Q: The target is the tRNA threonylcarbamoyladenosine biosynthesis protein TsaE from Candidatus Marinimicrobia.

Target sequence: MSISQPAIGEAEIVTLSAEETFNEGKNFASRLNGGEVIALVGELGAGKTVFTKGLCKGLDVKNPVISPTFTIANEYDADFKIYHFDAYRLSGSEDAAAIGIEDYMMGDGVCIIEWADKVKEIIPEDAMWIYFRHDEDRETGRILRIVSAGDS

Starting minibinder: HIKLDPEAAYDLGNIIDEVEYILIMTKETRDSEVVYKNFKEVADVYMSSDNKQIRDLMSEMFDEFLSLGGTYEALEEVLKLLRKALRENQ

Backbone model:
Amino acid sequence: MSISQPAIGEAEIVTLSAEETFNEGKNFASRLNGGEVIALVGELGAGKTVFTKGLCKGLDVKNPVISPTFTIANEYDADFKIYHFDAYRLSGSEDAAAIGIEDYMMGDGVCIIEWADKVKEIIPEDAMWIYFRHDEDRETGRILRIVSAGDS
Amino acid sequence: HIKLDPEAAYDLGNIIDEVEYILIMTKETRDSEVVYKNFKEVADVYMSSDNKQIRDLMSEMFDEFLSLGGTYEALEEVLKLLRKALRENQ
């Protein structure tokens, strides 16, 4: 998949299947050194968790990687800690502050936040935002728009 | 045609993600025992849900999976049914 050259700090990737979305997550892992915040936004079934599973695979995570459906956060072990949050049930940034999400984002681990638009006020300016949408031309297709804050 | 409340629709999206992952993970071997074990683990989680719509949906999907032979190919068919259900609720 070739990446188009959009505005500075933005890239768009088209995937044709869940496996390709998984593999894009796996490829993305090479950008991470610890301390990053990755904000994921998109409709139900648009690939956020599949991308996250791929990302964790690229980081050699051995833990089961699942959406934290019944908890707000999961922790995984790699060369650094990975904190996987799902903000779907949060009513806003105040709820996220109450559970301490901001403290995790200040540490040396990587924070992956699904439904991050629900807590946009606490997401740092240097976060990497990834927007997932369905490809209207292909049922299994997805379009990922990656937005970085400047230096990537 | 199932009309899902927002919590059930959210869970359906997560179920689809898990099924897609199982198929990705087992694509090369297509080991039916591994497929069965992993899908049963997903099903057990959602059959324990407080939401009746998700319990009923997952029970239906697991029954369909078994009726189709409980294989990699059976799970591929279940994925199609799950995707259809999500489309009908978007």

A: All structures and binding effects discussed here are predicted by computation rather than measured.

Q: Binder Y21, on helix 1, rests against target F22 and K53. What does Y21F do?

A: Predicted affinity decreases sharply, so the starting design remains the reference, the best so far. F21 still lies against both residues, and the contacts don't explain the loss, although the missing hydroxyl appears to matter.

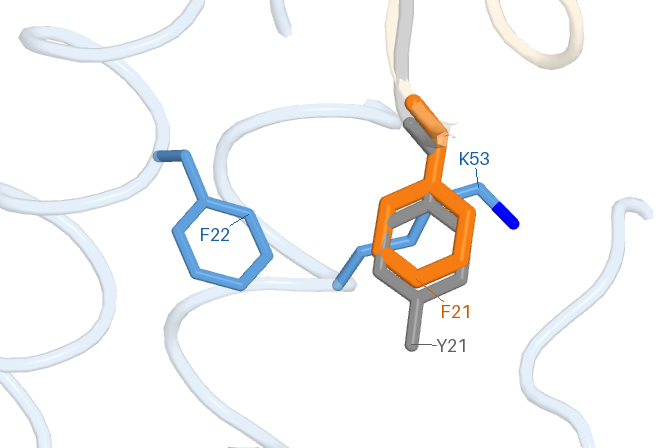
Y21F beside target F22 and K53, with the old side chain gray, the new one orange and target residues blue. Dashes in these pictures mark polar contacts in a single prediction; only those that persist from model to model count as bonds in the text.

Q: Binder Y10, also on helix 1, sits among target L44, D86 and Y88 and hydrogen-bonds to D86. How does Y10T fare?

A: The calculation strongly disfavors it, and Y10 stays. The mutant has no reliable placement on the target. Threonine keeps a hydroxyl but is probably too short to reach D86 or fill the space left by the ring.

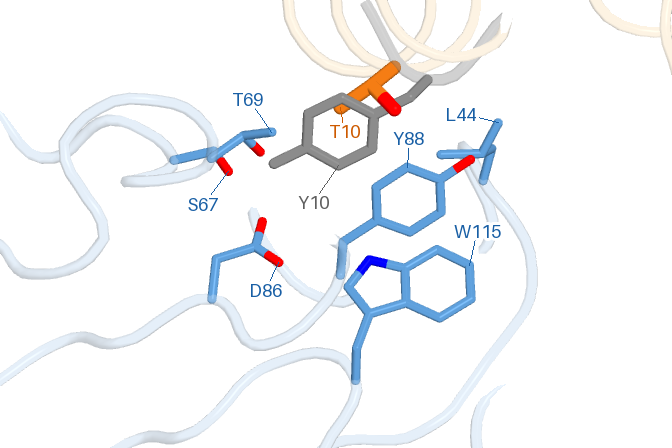
Y10T with target L44, S67, T69, D86, Y88 and W115.

Q: Farther along that helix, binder K27 lies against target E19 and forms a salt bridge with it. What about K27Y?

A: This mutant is predicted to bind much more weakly, so the lysine is kept. How it would dock is uncertain. Losing the charge pair is a likely cause, and a rigid ring may also fit poorly where a flexible chain lay.

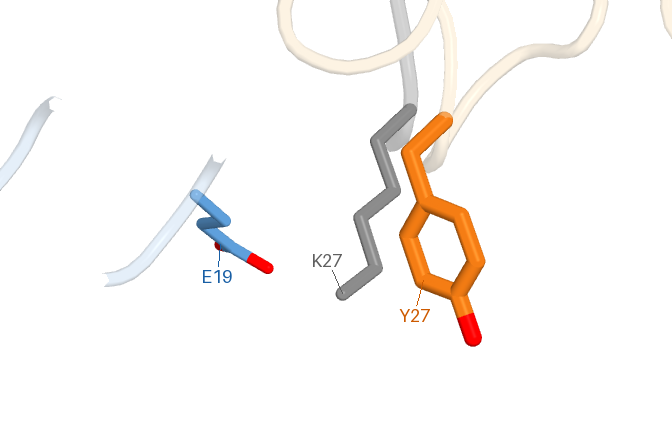
K27Y with target E19.

Q: On helix 2, binder V45 contacts target F70. What happens with V45R?

A: Predicted affinity increases, and this mutant becomes the reference. R45 only grazes target I66 and no longer rests on F70, so the contacts offer no clear reason for the gain.

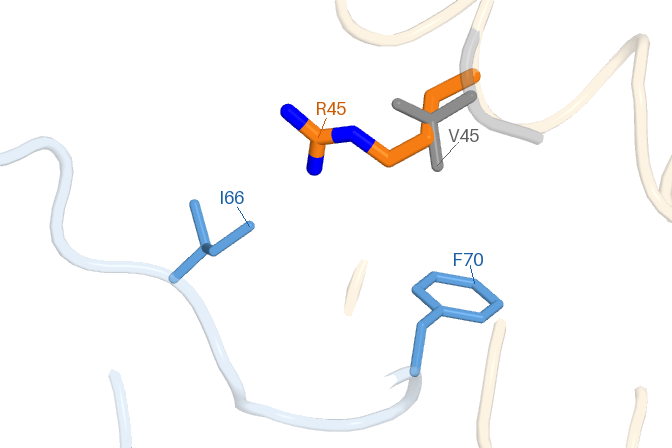
V45R with target I66 and F70.

Q: Binder G13, on helix 1, just brushes target G45. How does G13E compare with the reference?

A: It is heavily disfavored by the calculation and is dropped. No dependable bound arrangement emerges. The helix probably passes too close to this target loop to leave room for a long, charged side chain.

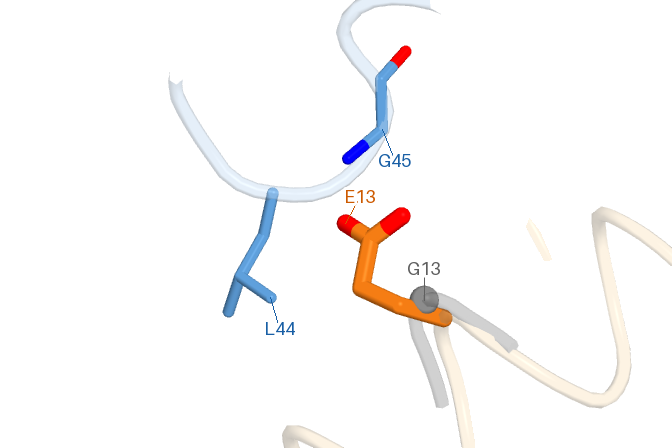
G13E with target L44 and G45.

Q: Its neighbor, binder N14, hydrogen-bonds to target T69 in the starting design, but in the reference only skims target S67. And N14L?

A: Predicted affinity falls steeply, and N14 is retained. The leucine settles against S67, binder Y10 gains packing and a hydrogen bond with target W115, and binder Y46 meets target F70. However, Y10 loses its packing with target D86 and R89, and binder P6 loses a backbone hydrogen bond to target Y88. This suggests that leucine shifts the interface, and that the new contacts are worth less than the old.

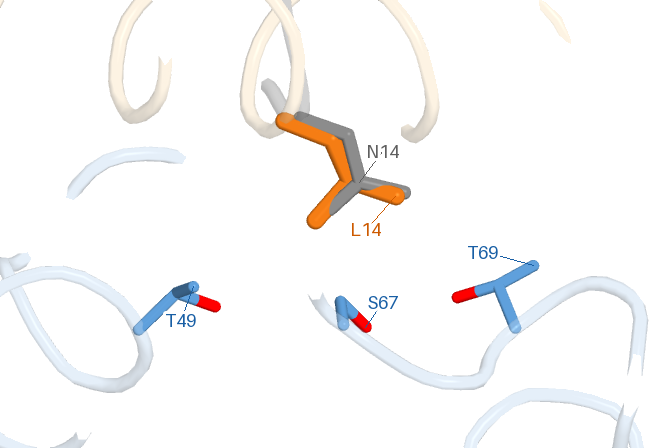
N14L with target T49, S67 and T69.

Q: On helix 4, binder R83 sits near another positive charge, target R142. What comes of R83Y?

A: The mutant is predicted to bind more tightly, so the reference now carries V45R/R83Y. Y83 lies against target loop residues E139 and T140, and binder E20 picks up contact with target V50. Relief of charge repulsion and added packing probably both contribute.

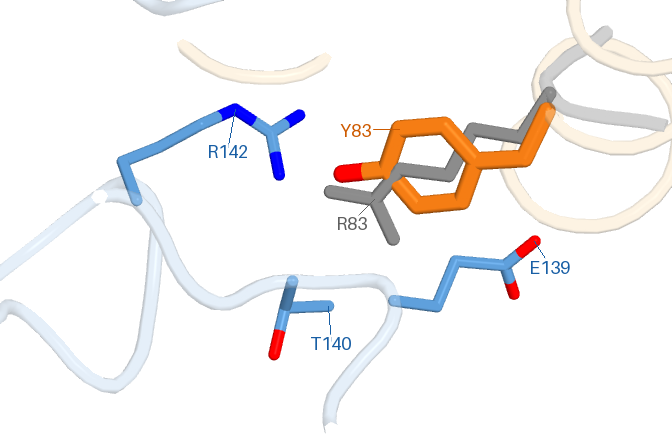
R83Y with target E139, T140 and R142.

Q: Binder E20, on helix 1, now touches target A18 and V50. What is the effect of E20Q?

A: There is a large decrease in predicted affinity, and the reference stands. Q20 keeps both contacts, while binder Y83 loses touch with target T140. Glutamine is similar in shape but neutral, so the charge seems important, perhaps through attraction to nearby target R142.

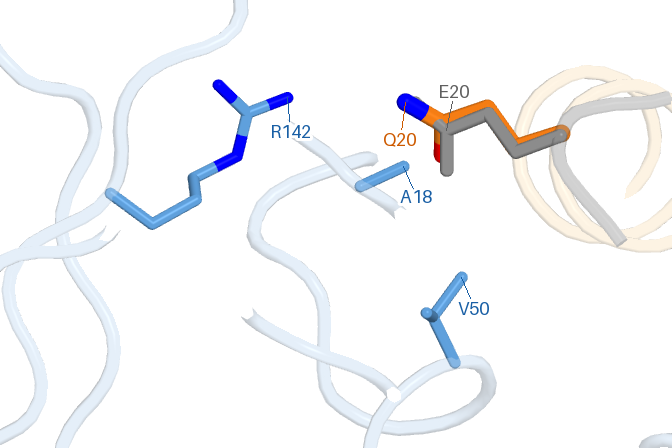
E20Q with target A18, V50 and R142.

Q: Binder Y46, on helix 2, has no consistent contact with the target. Does Y46F matter?

A: Predicted affinity is about the same, and the change is not adopted. F46 has no lasting contact either, so the hydroxyl probably contributes little to the interface.

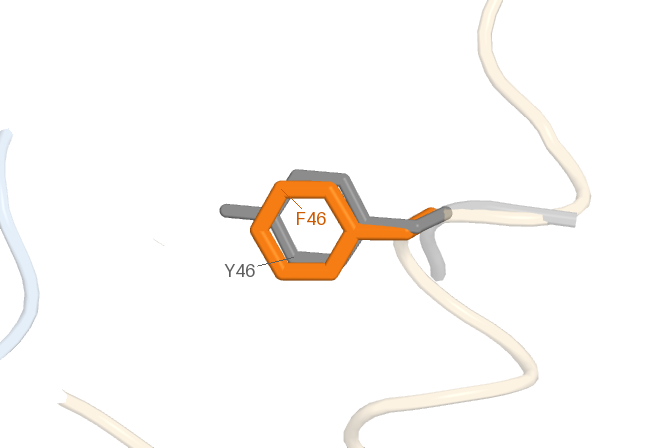
Y46F, with no target residue near enough to be drawn.

Q: Binder L86, on helix 4, leans on target L44. How is L86Y received?

A: The calculation disfavors it by a wide margin, leaving L86 in place. The mutant cannot be positioned with confidence. The two leucines plausibly make a snug hydrophobic contact that cannot accommodate a larger ring with a polar tip.

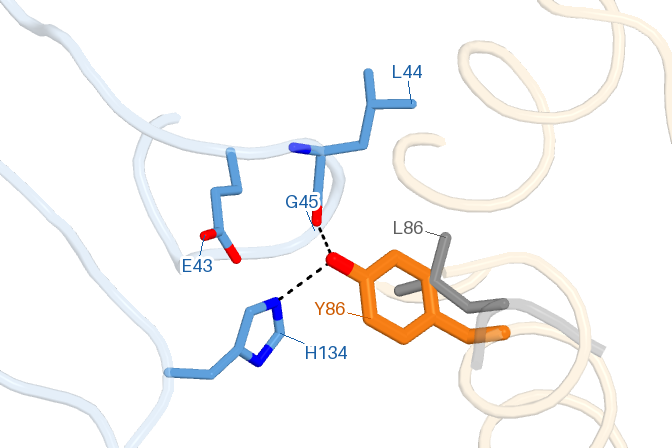
L86Y with target E43, L44, G45 and H134.

Q: Back on helix 1, binder E18 forms a salt bridge with target K53. What follows from E18R?

A: It is predicted to bind more weakly and is set aside. The salt bridge is gone, and R18 makes only glancing contact with target I66. Binder K27 gains packing against target E19, but binder Y10 and Y83 lose theirs with target L44 and T140, respectively. Putting a positive charge where K53 had a negative partner is the likely cost.

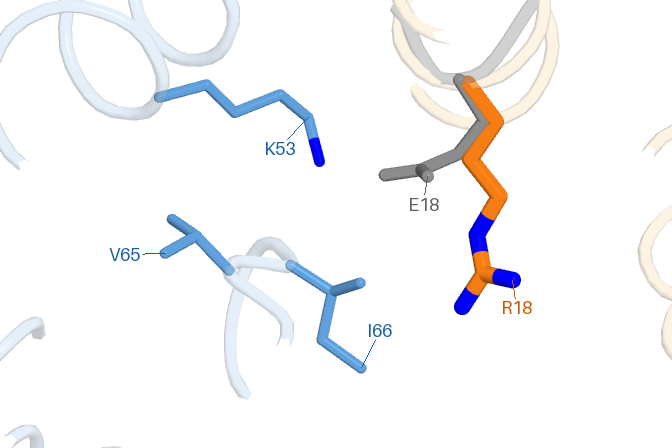
E18R with target K53, V65 and I66.

Q: Binder A85, on helix 4, makes no stable target contact. What about A85I?

A: The calculation has no real preference, so the reference keeps alanine. Isoleucine also finds no steady partner on the target, which presumably leaves its extra bulk unused.

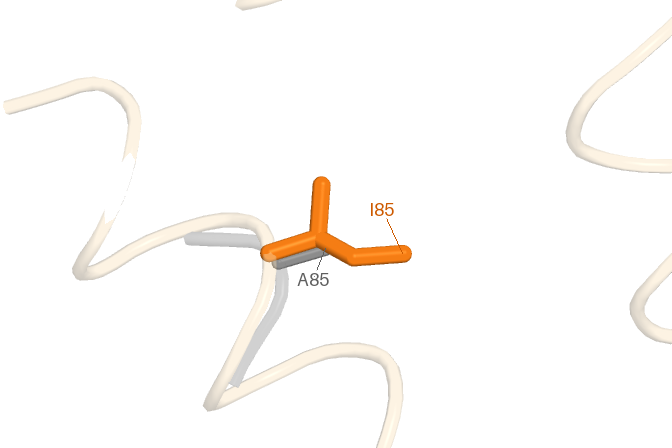
A85I, with no target residue close enough to show.

Q: Returning to binder E18 and its salt bridge with target K53, what does E18D do?

A: Predicted affinity decreases, and glutamate stays. D18 keeps the negative charge but, being one methylene shorter, scarcely reaches K53. Together with E18R, this suggests that the position needs both charge and length.

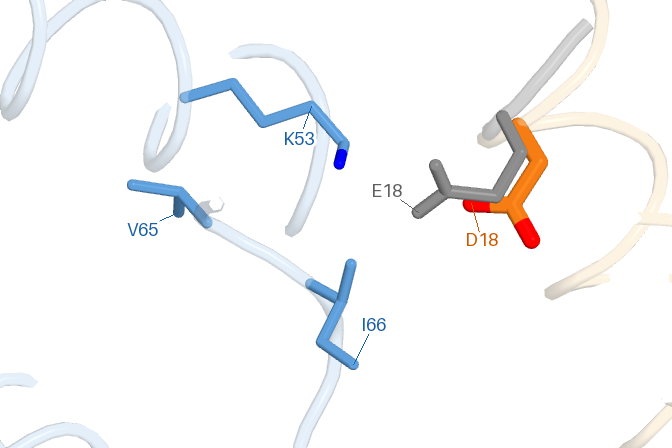
E18D with target K53, V65 and I66.

Q: Next to it, binder D17 contacts target T49 and V50, with a hydrogen bond to T49. How does D17E turn out?

A: It is favored by the calculation and joins the reference. E17 fits against target G45, G47, T49 and V50 and hydrogen-bonds to the backbone of G47, K48, T49 and V50. Binder Y10 gains contact with target W115, while binder E20 loses V50. The longer side chain probably carries its carboxylate to where the target loop turns into a helix, a place where exposed backbone NH groups suit a negative charge.

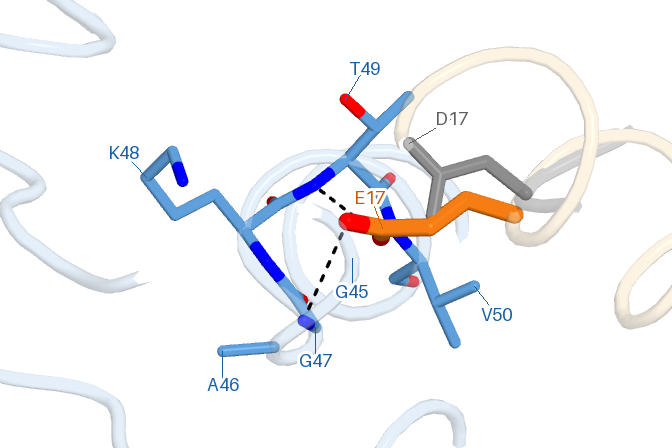
D17E with target G45, A46, G47, K48, T49 and V50.

Q: Binder A9, early in helix 1, lightly touches target L44. And A9L?

A: Predicted affinity is essentially unchanged, so A9 remains. Leucine still only brushes L44, and the backbone hydrogen bond between binder P6 and target Y88 disappears. The larger side chain seems to add no useful packing.

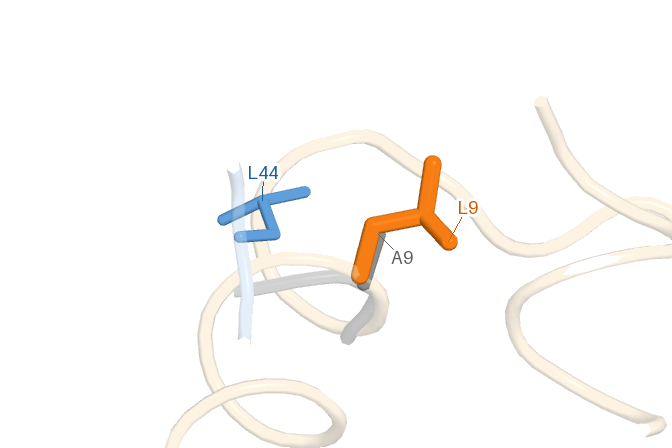
A9L with target L44.

Q: Which design is best overall?

A: The one carrying D17E/V45R/R83Y, which is predicted to bind far more tightly than the starting design, with a confidently modelled interface.

Its sequence is: HIKLDPEAAYDLGNIIEEVEYILIMTKETRDSEVVYKNFKEVADRYMSSDNKQIRDLMSEMFDEFLSLGGTYEALEEVLKLLYKALRENQ

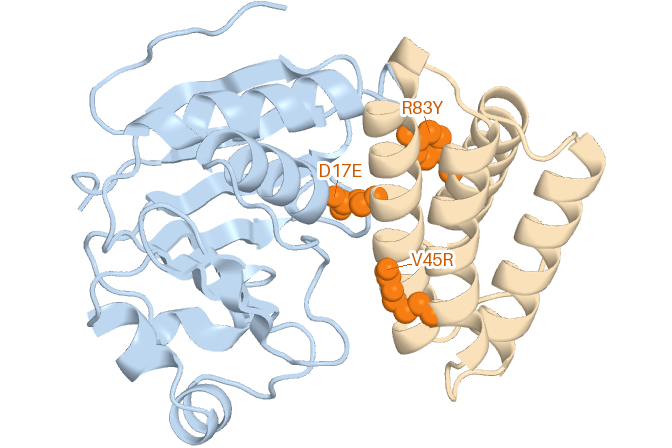
The whole final complex, with the target pale blue, the binder pale orange and the changed side chains E17, R45 and Y83 as orange spheres.

Q: What does this target want from a binder?

A: The predictions favor an interface carried mainly by binder helix 1, with three glutamates in specific roles. E17 reaches the target backbone from G47 to V50, E18 pairs with target K53, and E20 pairs with target R142 in the final model. Tyrosine is preferred at binder position 10, where it hydrogen-bonds to target D86, and at position 21, against target F22 and K53. Binder K27 supplies a positive partner for target E19.

On binder helix 4, the predictions favor leucine at 86 against target L44, and tyrosine at 83 against target E139 and T140. On helix 2 they prefer arginine to valine at 45, for reasons that remain unclear.

They argue against shortening the binder's acids at 17 and 18, reversing or removing the charges at 18, 20 and 27, trimming the tyrosines at 10 and 21, or placing a positive charge at 83. They also disfavor the bulkier replacements tried at G13 and L86, and leucine in place of polar N14. The changes tried at binder positions 9, 46 and 85, which have little or no target contact, leave predicted affinity about where it is.